# Editing a minibinder against O-acetyl-ADP-ribose deacetylase

A leucine on a loop of the target, O-acetyl-ADP-ribose deacetylase, touches all three helices of the 64-residue starting binder. Every structure and binding outcome here comes from computation, and none is measured.

Target: MVPVNYKGVQIEVLEADITEQQVDAIVNAANNELILGGGVAGAIARKGGPSIQEECNRHGPIRVGEAAITGAGNLPAKYVIHAASMRLGGKATAESIRSSVAHSLRLADEHHVRSIALPAVGMGIAGFPLREGARLMMETLKTHIDTGTGLQQVRFCLFGREAREAFEQALQEVFGVS

Starting binder: MLSEKFKEVFERLVKFKLDNFDEEEQENVYEEFKELIDEYGQSEEGLRYFDSIVSTLEKRYARR

This is the structural model for those sequences.
């Protein structure tokens, strides 16, 4: 629950709707086809409007482990960054989560994003275990910050108490004890 | 009518799913589209959006 400041980056875990975040970019838990279906992607499509999918149709497919950036339509964010952690119909792996999240963070820096919100990438329909996935995302974030970043604020926006608690534990394990 | 157009697009999605995915993958693909089908299948604008998605996938998978 308490935010952590790590090398000037404010990191927090929230039980919150990612589509409502007033940040420079939000991350979509995407498939390689960049088709916004259910879950986080569905909420982004519904609330952001059709322009996001229209951009995705032009950019996709991308490779599993990559990310793409689009505008955010009617969302309060400026960008959506689509982290492709799985093939359409497939499952996420540790590598696909690590790589797609890392790529998303690089795209954020390249677009001068200072505040970003992320969901539990690869842990919904894509099926990756919650505790392991949360730690993997936090480790990926830490590695990114250690190499230098323009990010000032990172929010993990989770659905439900179990996810929030898993990410809070991962935050403490990765950032809070050493 | 919208119901006939919806049925046509939905049947194309079902065929796309059956043609390109194994049994477990098929359930995952259905889950990806379930909320969109419910939200967008009720208007002409939404159905064009849904049709565009299905057409994009059909084209991409036809070349694999």
């Amino acid at each position: 629950m308490v935010p952590v400041n790590y090398k000037g980056v404010q990191i927090e875990v929230l039980e919150a709707d990612i589509t409502e975040q007033q940040v420079d970019a939000i991350v979509n838990a995407a498939n390689n086809e960049l088709i916004l279906g259910g879950g986080v992607a569905g909420a982004i499509a519904r609330k952001g409007g059709p322009s996001i999918q229209e951009e995705c149709n032009r950019h996709g497919p991308i490779r599993v482990g990559e990310a793409a950036i689009t505008g955010a339509g009617n969302l309060p964010a400026k960008y959506v960054i689509h982290a492709a952690s799985m093939r359409l119909g497939g499952k996420a792996t540790a590598e696909s989560i690590r790589s797609s999240v890392a790529h998303s963070l690089r795209l954020a820096d390249e677009h001068h994003v200072r505040s970003i919100a992320l969901p539990a990438v690869g842990m919904g329909i894509a099926g990756f275990p919650l505790r392991e996935g949360a730690r993997l995302m936090m480790e990926t974030l830490k590695t990114h910050i250690d190499t230098g970043t323009g990010l000032q604020q990172v929010r993990f926006c989770l659905f439900g108490r179990e996810a929030r608690e898993a990410f809070e534990q991962a935050l403490q394990e990765v950032f809070g004890v050493s | 009518m919208l119901s006939e157009k919806f049925k046509e697009v939905f049947e194309r999605l079902v065929k796309f799913k059956l043609d390109n995915f194994d049994e477990e993958e098929q359930e995952n693909v259905y889950e990806e589209f379930k909320e969109l089908i419910d939200e967008y299948g009720q208007s002409e604008e939404g159905l064009r959006y849904f049709d565009s998605i299905v057409s994009t996938l059909e084209k991409r998978y036809a070349r694999r």

Each trial edits the working design, the best binder so far. Edits carry forward only if they improve on it.

## Trial 1

Could p.Asn28Gln cost the binder some of its grip? No, the predicted grip stays about the same. On helix 2, Asn28 hydrogen-bonds to the backbone of target Gly89. The longer glutamine bonds to target Gly90 instead, still touching Gly89 and reaching Lys91. One backbone bond seems to substitute for the other.

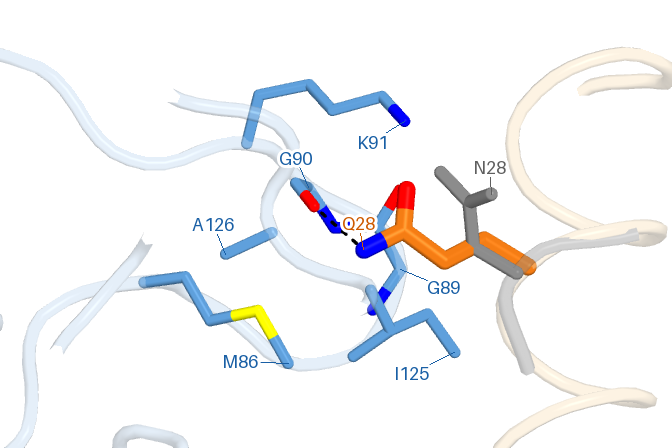
The p.Asn28Gln edit near target Gly89, Gly90 and Lys91, with the old side chain gray, the new one orange and target residues blue. Here and below, any dashes link polar atoms that lie close in one sampled model; the text follows the consensus of the predictions, so the two can differ.

## Trial 2

Are p.Val29Pro, p.Tyr61Arg and p.Arg64Ala likely to harm binding? Yes, the predicted harm is large. Val29 only grazes target Leu88 and Gly89, but proline may distort helix 2, and neighbouring Asn28 loses its hydrogen bond. On helix 3, arginine gives up Tyr61's bond and packing with target Glu33. Position 64 makes no lasting contact either way. The blame cannot be divided.

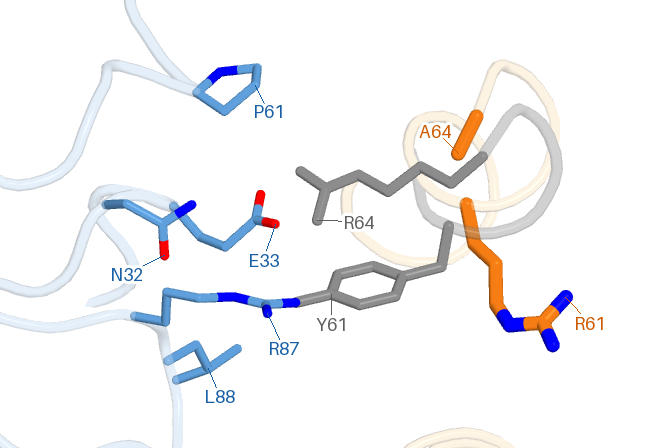
The p.Tyr61Arg and p.Arg64Ala edits near target Glu33, Pro61 and Arg87.

## Trial 3

Could you say whether p.Glu25Ile is favourable for binding? It is predicted to be unfavourable. Both side chains rest against target Gly89, but elsewhere the binder's Phe21 and Glu32 leave target Leu88, and its Glu35 loses a salt bridge to target Arg46. A branched, nonpolar residue may seat helix 2 differently.

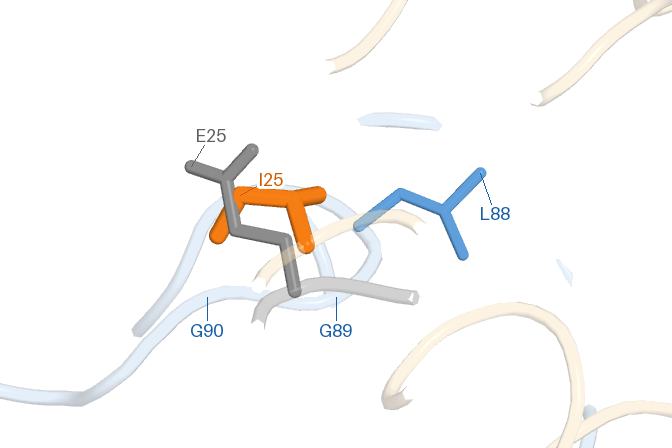
The p.Glu25Ile edit beside target Leu88, Gly89 and Gly90.

## Trial 4

Are p.Leu36Ile, p.Leu57Phe and p.Arg60Tyr together positive, negative or null for affinity? Strongly negative, by prediction. Leu36 normally lies against target Gly37, Leu57 fits among target Glu33, Ile35 and Leu88, and Arg60 forms a salt bridge with that glutamate. The variant finds no reliable binding position. Crowding and lost charge are both plausible causes.

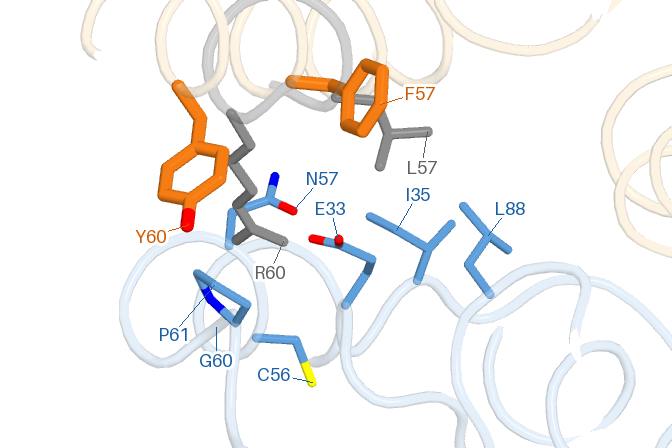
The p.Arg60Tyr and p.Leu57Phe edits, laid onto the earlier design's pose, near target Glu33, Ile35 and Leu88.

## Trial 5

Might p.Glu24Gln loosen the binder's hold? No, the modelled hold hardly changes. Glu24, on helix 2, only brushes target Lys91, and glutamine makes no lasting contact. The charge at this edge appears to contribute little.

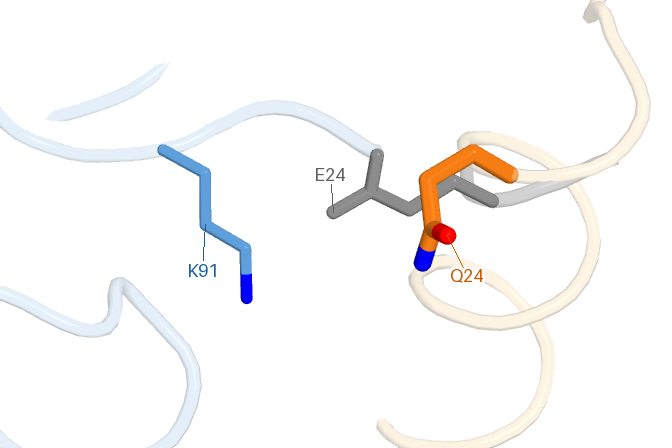
The p.Glu24Gln edit near target Lys91.

## Trial 6

Is p.Arg60Lys likely to hurt binding? Yes, severely, in the prediction. Besides its salt bridge, Arg60 on helix 3 hydrogen-bonds to the backbone of target Glu33, Asn57 and Gly60 and lies against Pro61. With lysine, no dependable complex emerges. Charge alone seems insufficient: arginine's flat guanidinium group can donate hydrogen bonds across a span that lysine's amine cannot cover.

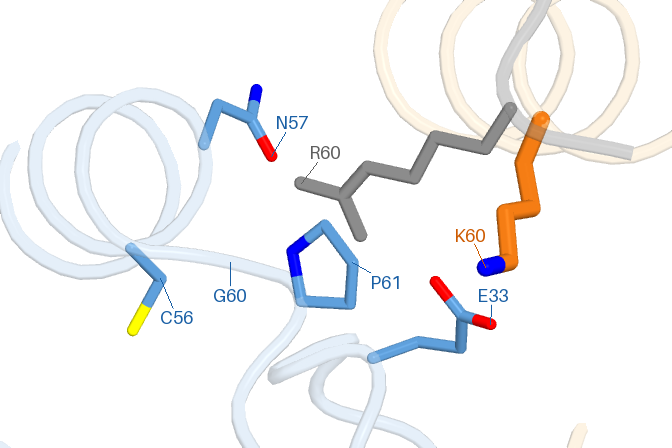
The p.Arg60Lys edit near target Glu33, Asn57, Gly60 and Pro61.

## Trial 7

Would p.Arg64Tyr be a favourable change? No, predicted binding weakens. Neither residue at the binder's C-terminus holds a steady contact, and the binder's Glu32 even gains a hydrogen bond to target Asn31. The contacts do not explain this result.

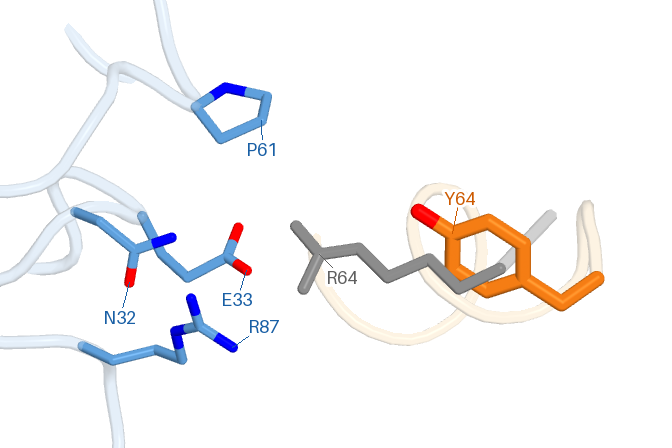
The p.Arg64Tyr edit near target Asn32, Glu33, Pro61 and Arg87.

## Trial 8

How does p.Leu57Arg rate for affinity: positive, negative or null? Very negative, as modelled. Leu57 packs against target Glu33, Ile35 and Leu88, whereas arginine keeps only Ile35. The binder shifts, making new contacts but losing others at target Leu88, Arg46 and Pro50. A long, charged side chain probably fits poorly in this largely nonpolar niche.

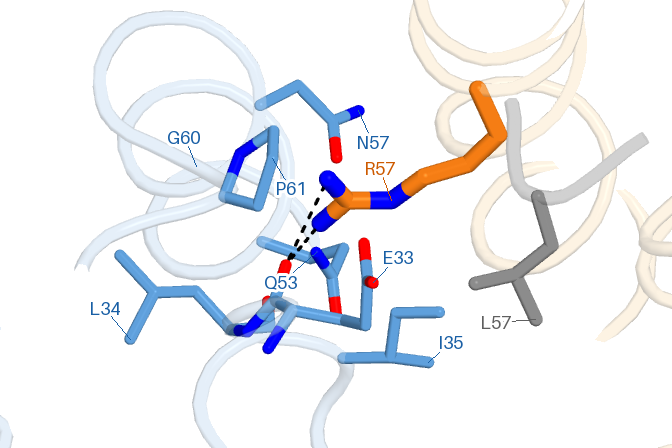
The p.Leu57Arg edit near target Glu33, Ile35 and Asn57.

## Trial 9

Could p.Tyr49Gln, p.Tyr61Arg and p.Arg64His cost some grip? Yes, the predicted grip loosens. On helix 3, Tyr49 covers target Pro50 and Gln53, which glutamine scarcely reaches. Arg61 again fails to replace tyrosine's contacts with target Glu33, and position 64 stays out of contact. Losing either ring could account for the decline.

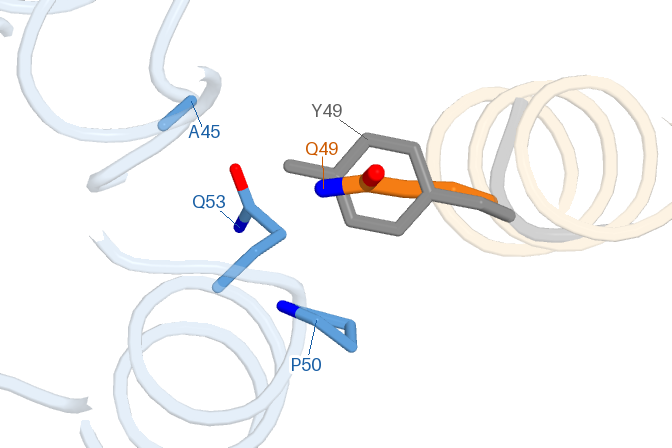
The p.Tyr49Gln edit near target Ala45, Pro50 and Gln53.

## Trial 10

Should p.Glu32Pro, p.Glu39Leu and p.Tyr61Arg be expected to harm binding? Yes, the expected loss is large. Proline still touches target Leu88 but loses Glu32's backbone hydrogen bond with target Gly38; it lacks an amide hydrogen and may also bend helix 2. Leu39 keeps glutamate's packing against target Arg46. Arg61 sits near target Arg87, where like charges may repel. No single cause is isolated.

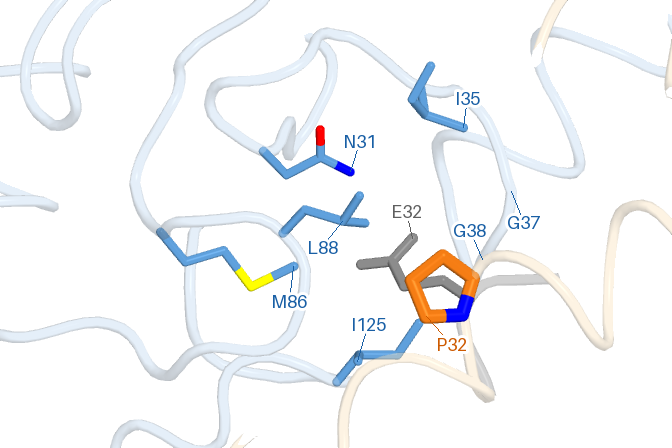
The p.Glu32Pro edit near target Gly37, Gly38 and Leu88.

## Trial 11

Do p.Glu11Lys, p.Gln42Asp and p.Tyr61Phe favour binding? They are predicted to be neutral. Position 11 on helix 1 and position 42 in a loop stay clear of the target. Phe61 loses tyrosine's hydrogen bond to target Glu33 but keeps the packing, suggesting that the ring matters more than the hydroxyl.

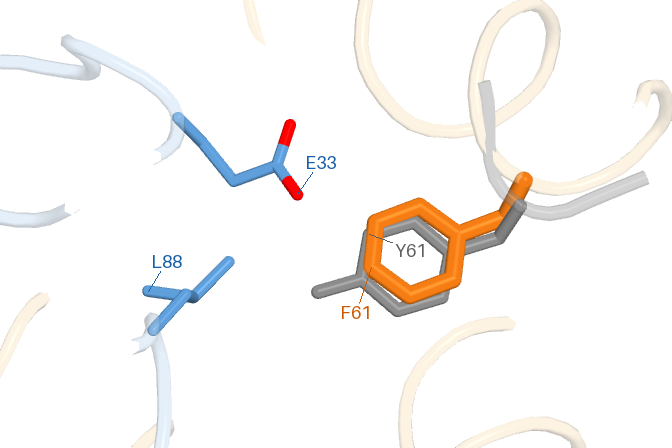
The p.Tyr61Phe edit near target Glu33 and Leu88.

## Trial 12

Is p.Leu57Ala positive, negative or null for affinity? Negative, the prediction says. Alanine just grazes target Ile35 and leaves Glu33 and Leu88, probably opening a gap that new contacts elsewhere cannot offset. The loss is milder than with arginine, so underfilling this niche seems less costly than forcing in a long, charged group.

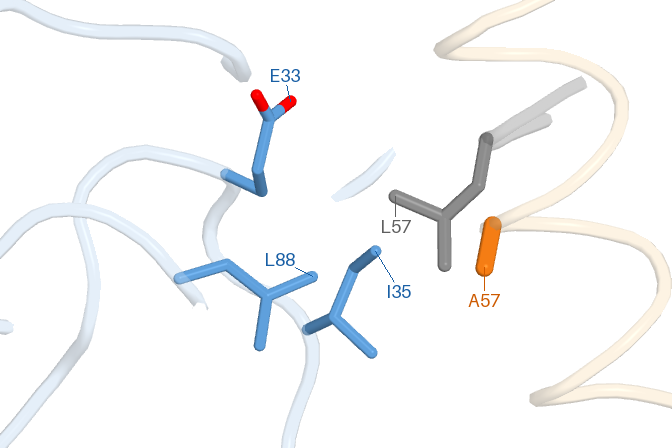
The p.Leu57Ala edit near target Glu33, Ile35 and Leu88.

## Trial 13

Might p.Phe16Ser, p.Val29Ile and p.Arg64Val weaken the binder's hold? Yes, the modelled hold weakens sharply. Serine drops Phe16's contact with target Leu88, while Ile29 packs more fully against target Leu88 and Gly89. Position 64 remains unengaged, and the binder's Glu32 loses its backbone bond with target Gly38. Phe16's contact also vanishes in neutral trial 11, so that loss alone is an unlikely explanation; its ring may also support the binder's fold.

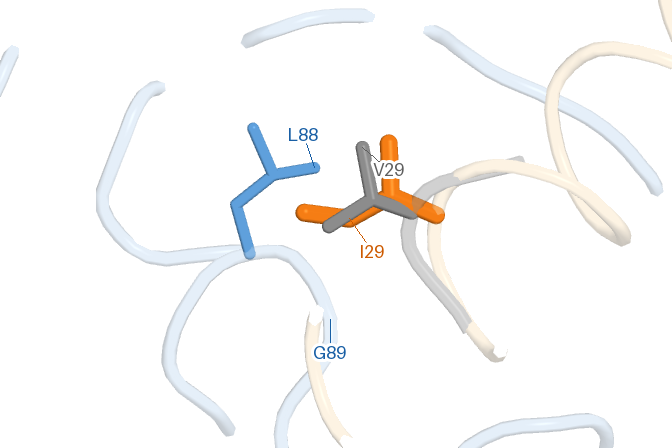
The p.Val29Ile edit beside target Leu88 and Gly89.

## Trial 14

Is p.Thr56Val likely to harm binding? No, it is predicted to help. Thr56, on helix 3, touches target Asn57. Valine keeps that contact and adds target Ile35, whose nonpolar side chain probably prefers a methyl to a hydroxyl. The binder's Phe33 also reaches target Leu88, and its Tyr49 leaves target Pro50 while gaining hydrogen bonds to target Gln53 and the backbone of target Leu36. Val56 enters the working design.

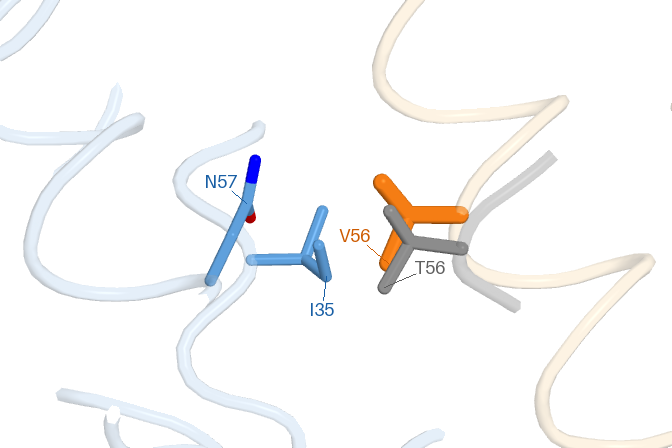
The p.Thr56Val edit beside target Ile35 and Asn57.

## Trial 15

Would you call p.Glu32Leu favourable for binding? No, the computed effect is unfavourable. In the working design, Glu32 hydrogen-bonds to target Asn31, touches Met86 and pairs its backbone with Gly38. Leucine only rests against target Gly37, and the binder's Phe33 loses target Ile35 and Leu88. This position seems to need a side chain capable of hydrogen bonding.

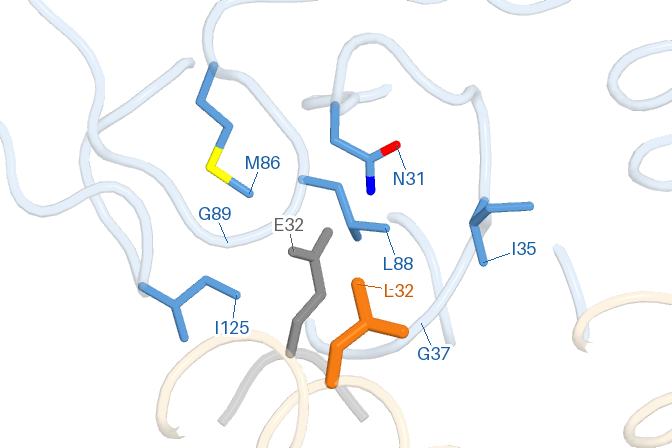
The p.Glu32Leu edit near target Asn31, Gly37 and Met86.

## Trial 16

Do p.Glu32Tyr, p.Tyr40Phe and p.Tyr61Phe rate as positive, negative or null? Positive, for predicted affinity. Tyr32 keeps the bonds to target Asn31 and Gly38, adds others to the backbone of Ile35 and Gly37, and packs against the glycines, Leu88 and Ile125. Glycines leave the backbone exposed, which may suit a flat ring bearing a hydroxyl.

Phe40 settles against target Ala45 and Arg46, where tyrosine had no lasting contact, and Phe61 keeps its packing on target Glu33. Trial 11 hints that Phe61 is simply tolerated, but no edit is tested alone. All three join the working design.

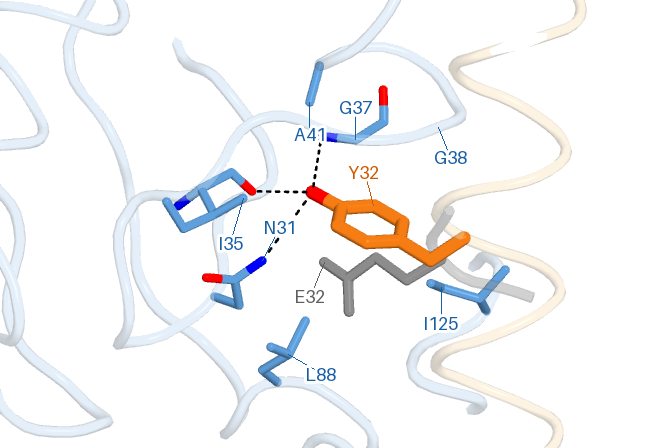
The p.Glu32Tyr edit among target Asn31, Ile35, Gly37, Gly38, Leu88 and Ile125.

## Trial 17

Could p.Phe10Leu, p.Phe40Tyr and p.Ile53Asn cost the binder some grip? Yes, the predicted grip is much looser. Position 10 does not touch the target, though a smaller residue could disturb the fold. Tyr40 keeps target Arg46 but loses Ala45. On helix 3, Asn53 loses isoleucine's contact with target Gln53 and sets a polar amide against target Ile35. That mismatch is a plausible cause, but an unproven one.

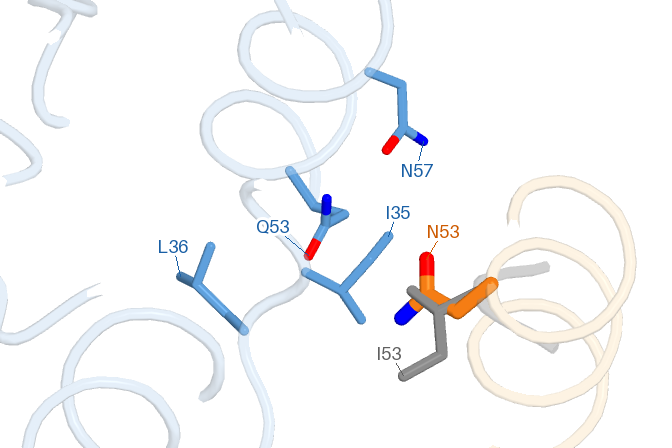
The p.Ile53Asn edit near target Ile35 and Gln53.

## Trial 18

Are p.Leu36Phe, p.Tyr49Leu and p.Val56Leu likely to be harmful? Yes, markedly so for predicted binding. Leu49 still touches target Gln53 but loses tyrosine's packing on target Ala45 and its hydrogen bonds to target Leu36 and Gln53. Phe36 retains target Gly37, and Leu56 retains target Ile35 and Asn57, though their extra bulk may push the helices outward. Either effect could contribute.

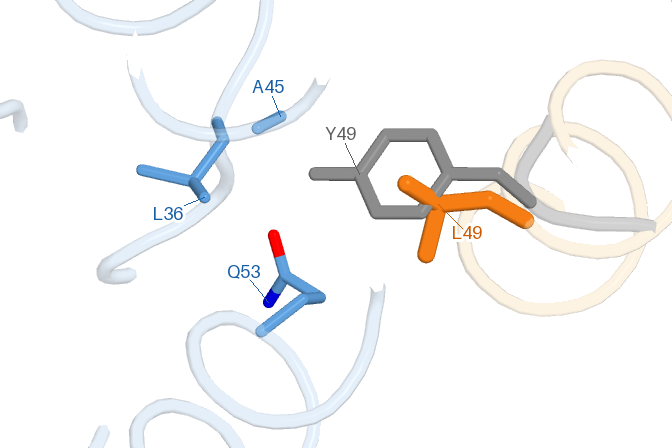
The p.Tyr49Leu edit near target Leu36, Ala45 and Gln53.

## What the target wants

The best design comes from trial 16 and carries p.Glu32Tyr, p.Tyr40Phe, p.Thr56Val and p.Tyr61Phe. It is predicted to bind better than the start, with a confidently modelled interface.

Final binder: MLSEKFKEVFERLVKFKLDNFDEEEQENVYEYFKELIDEFGQSEEGLRYFDSIVSVLEKRFARR

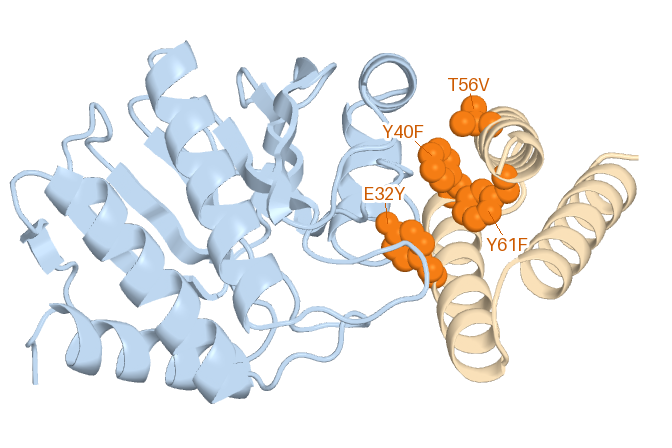
The final complex, with the target pale blue, the binder pale orange and side chains that differ from the start as orange spheres.

Helices 2 and 3 carry the interface. On helix 3, the predictions favor arginine at 60, binding target Glu33 and nearby backbone, and moderately sized nonpolar residues around target Ile35: Val56, Leu57 and probably Ile53. They also favor keeping Arg64, which forms a salt bridge with target Glu33 in the final model.

With evidence mostly from combined edits, they favor Tyr32 against the target's glycine-rich loop, Phe40 beside target Ala45 and Arg46, Tyr49 for both packing and hydrogen bonds, and an aromatic ring at 61. Binder positions 24 and 28 tolerate glutamine.

The predictions argue against lysine at 60, arginine or alanine at 57, leucine at 32 and isoleucine at 25. Less certainly, they discourage arginine at 61 and proline within helix 2.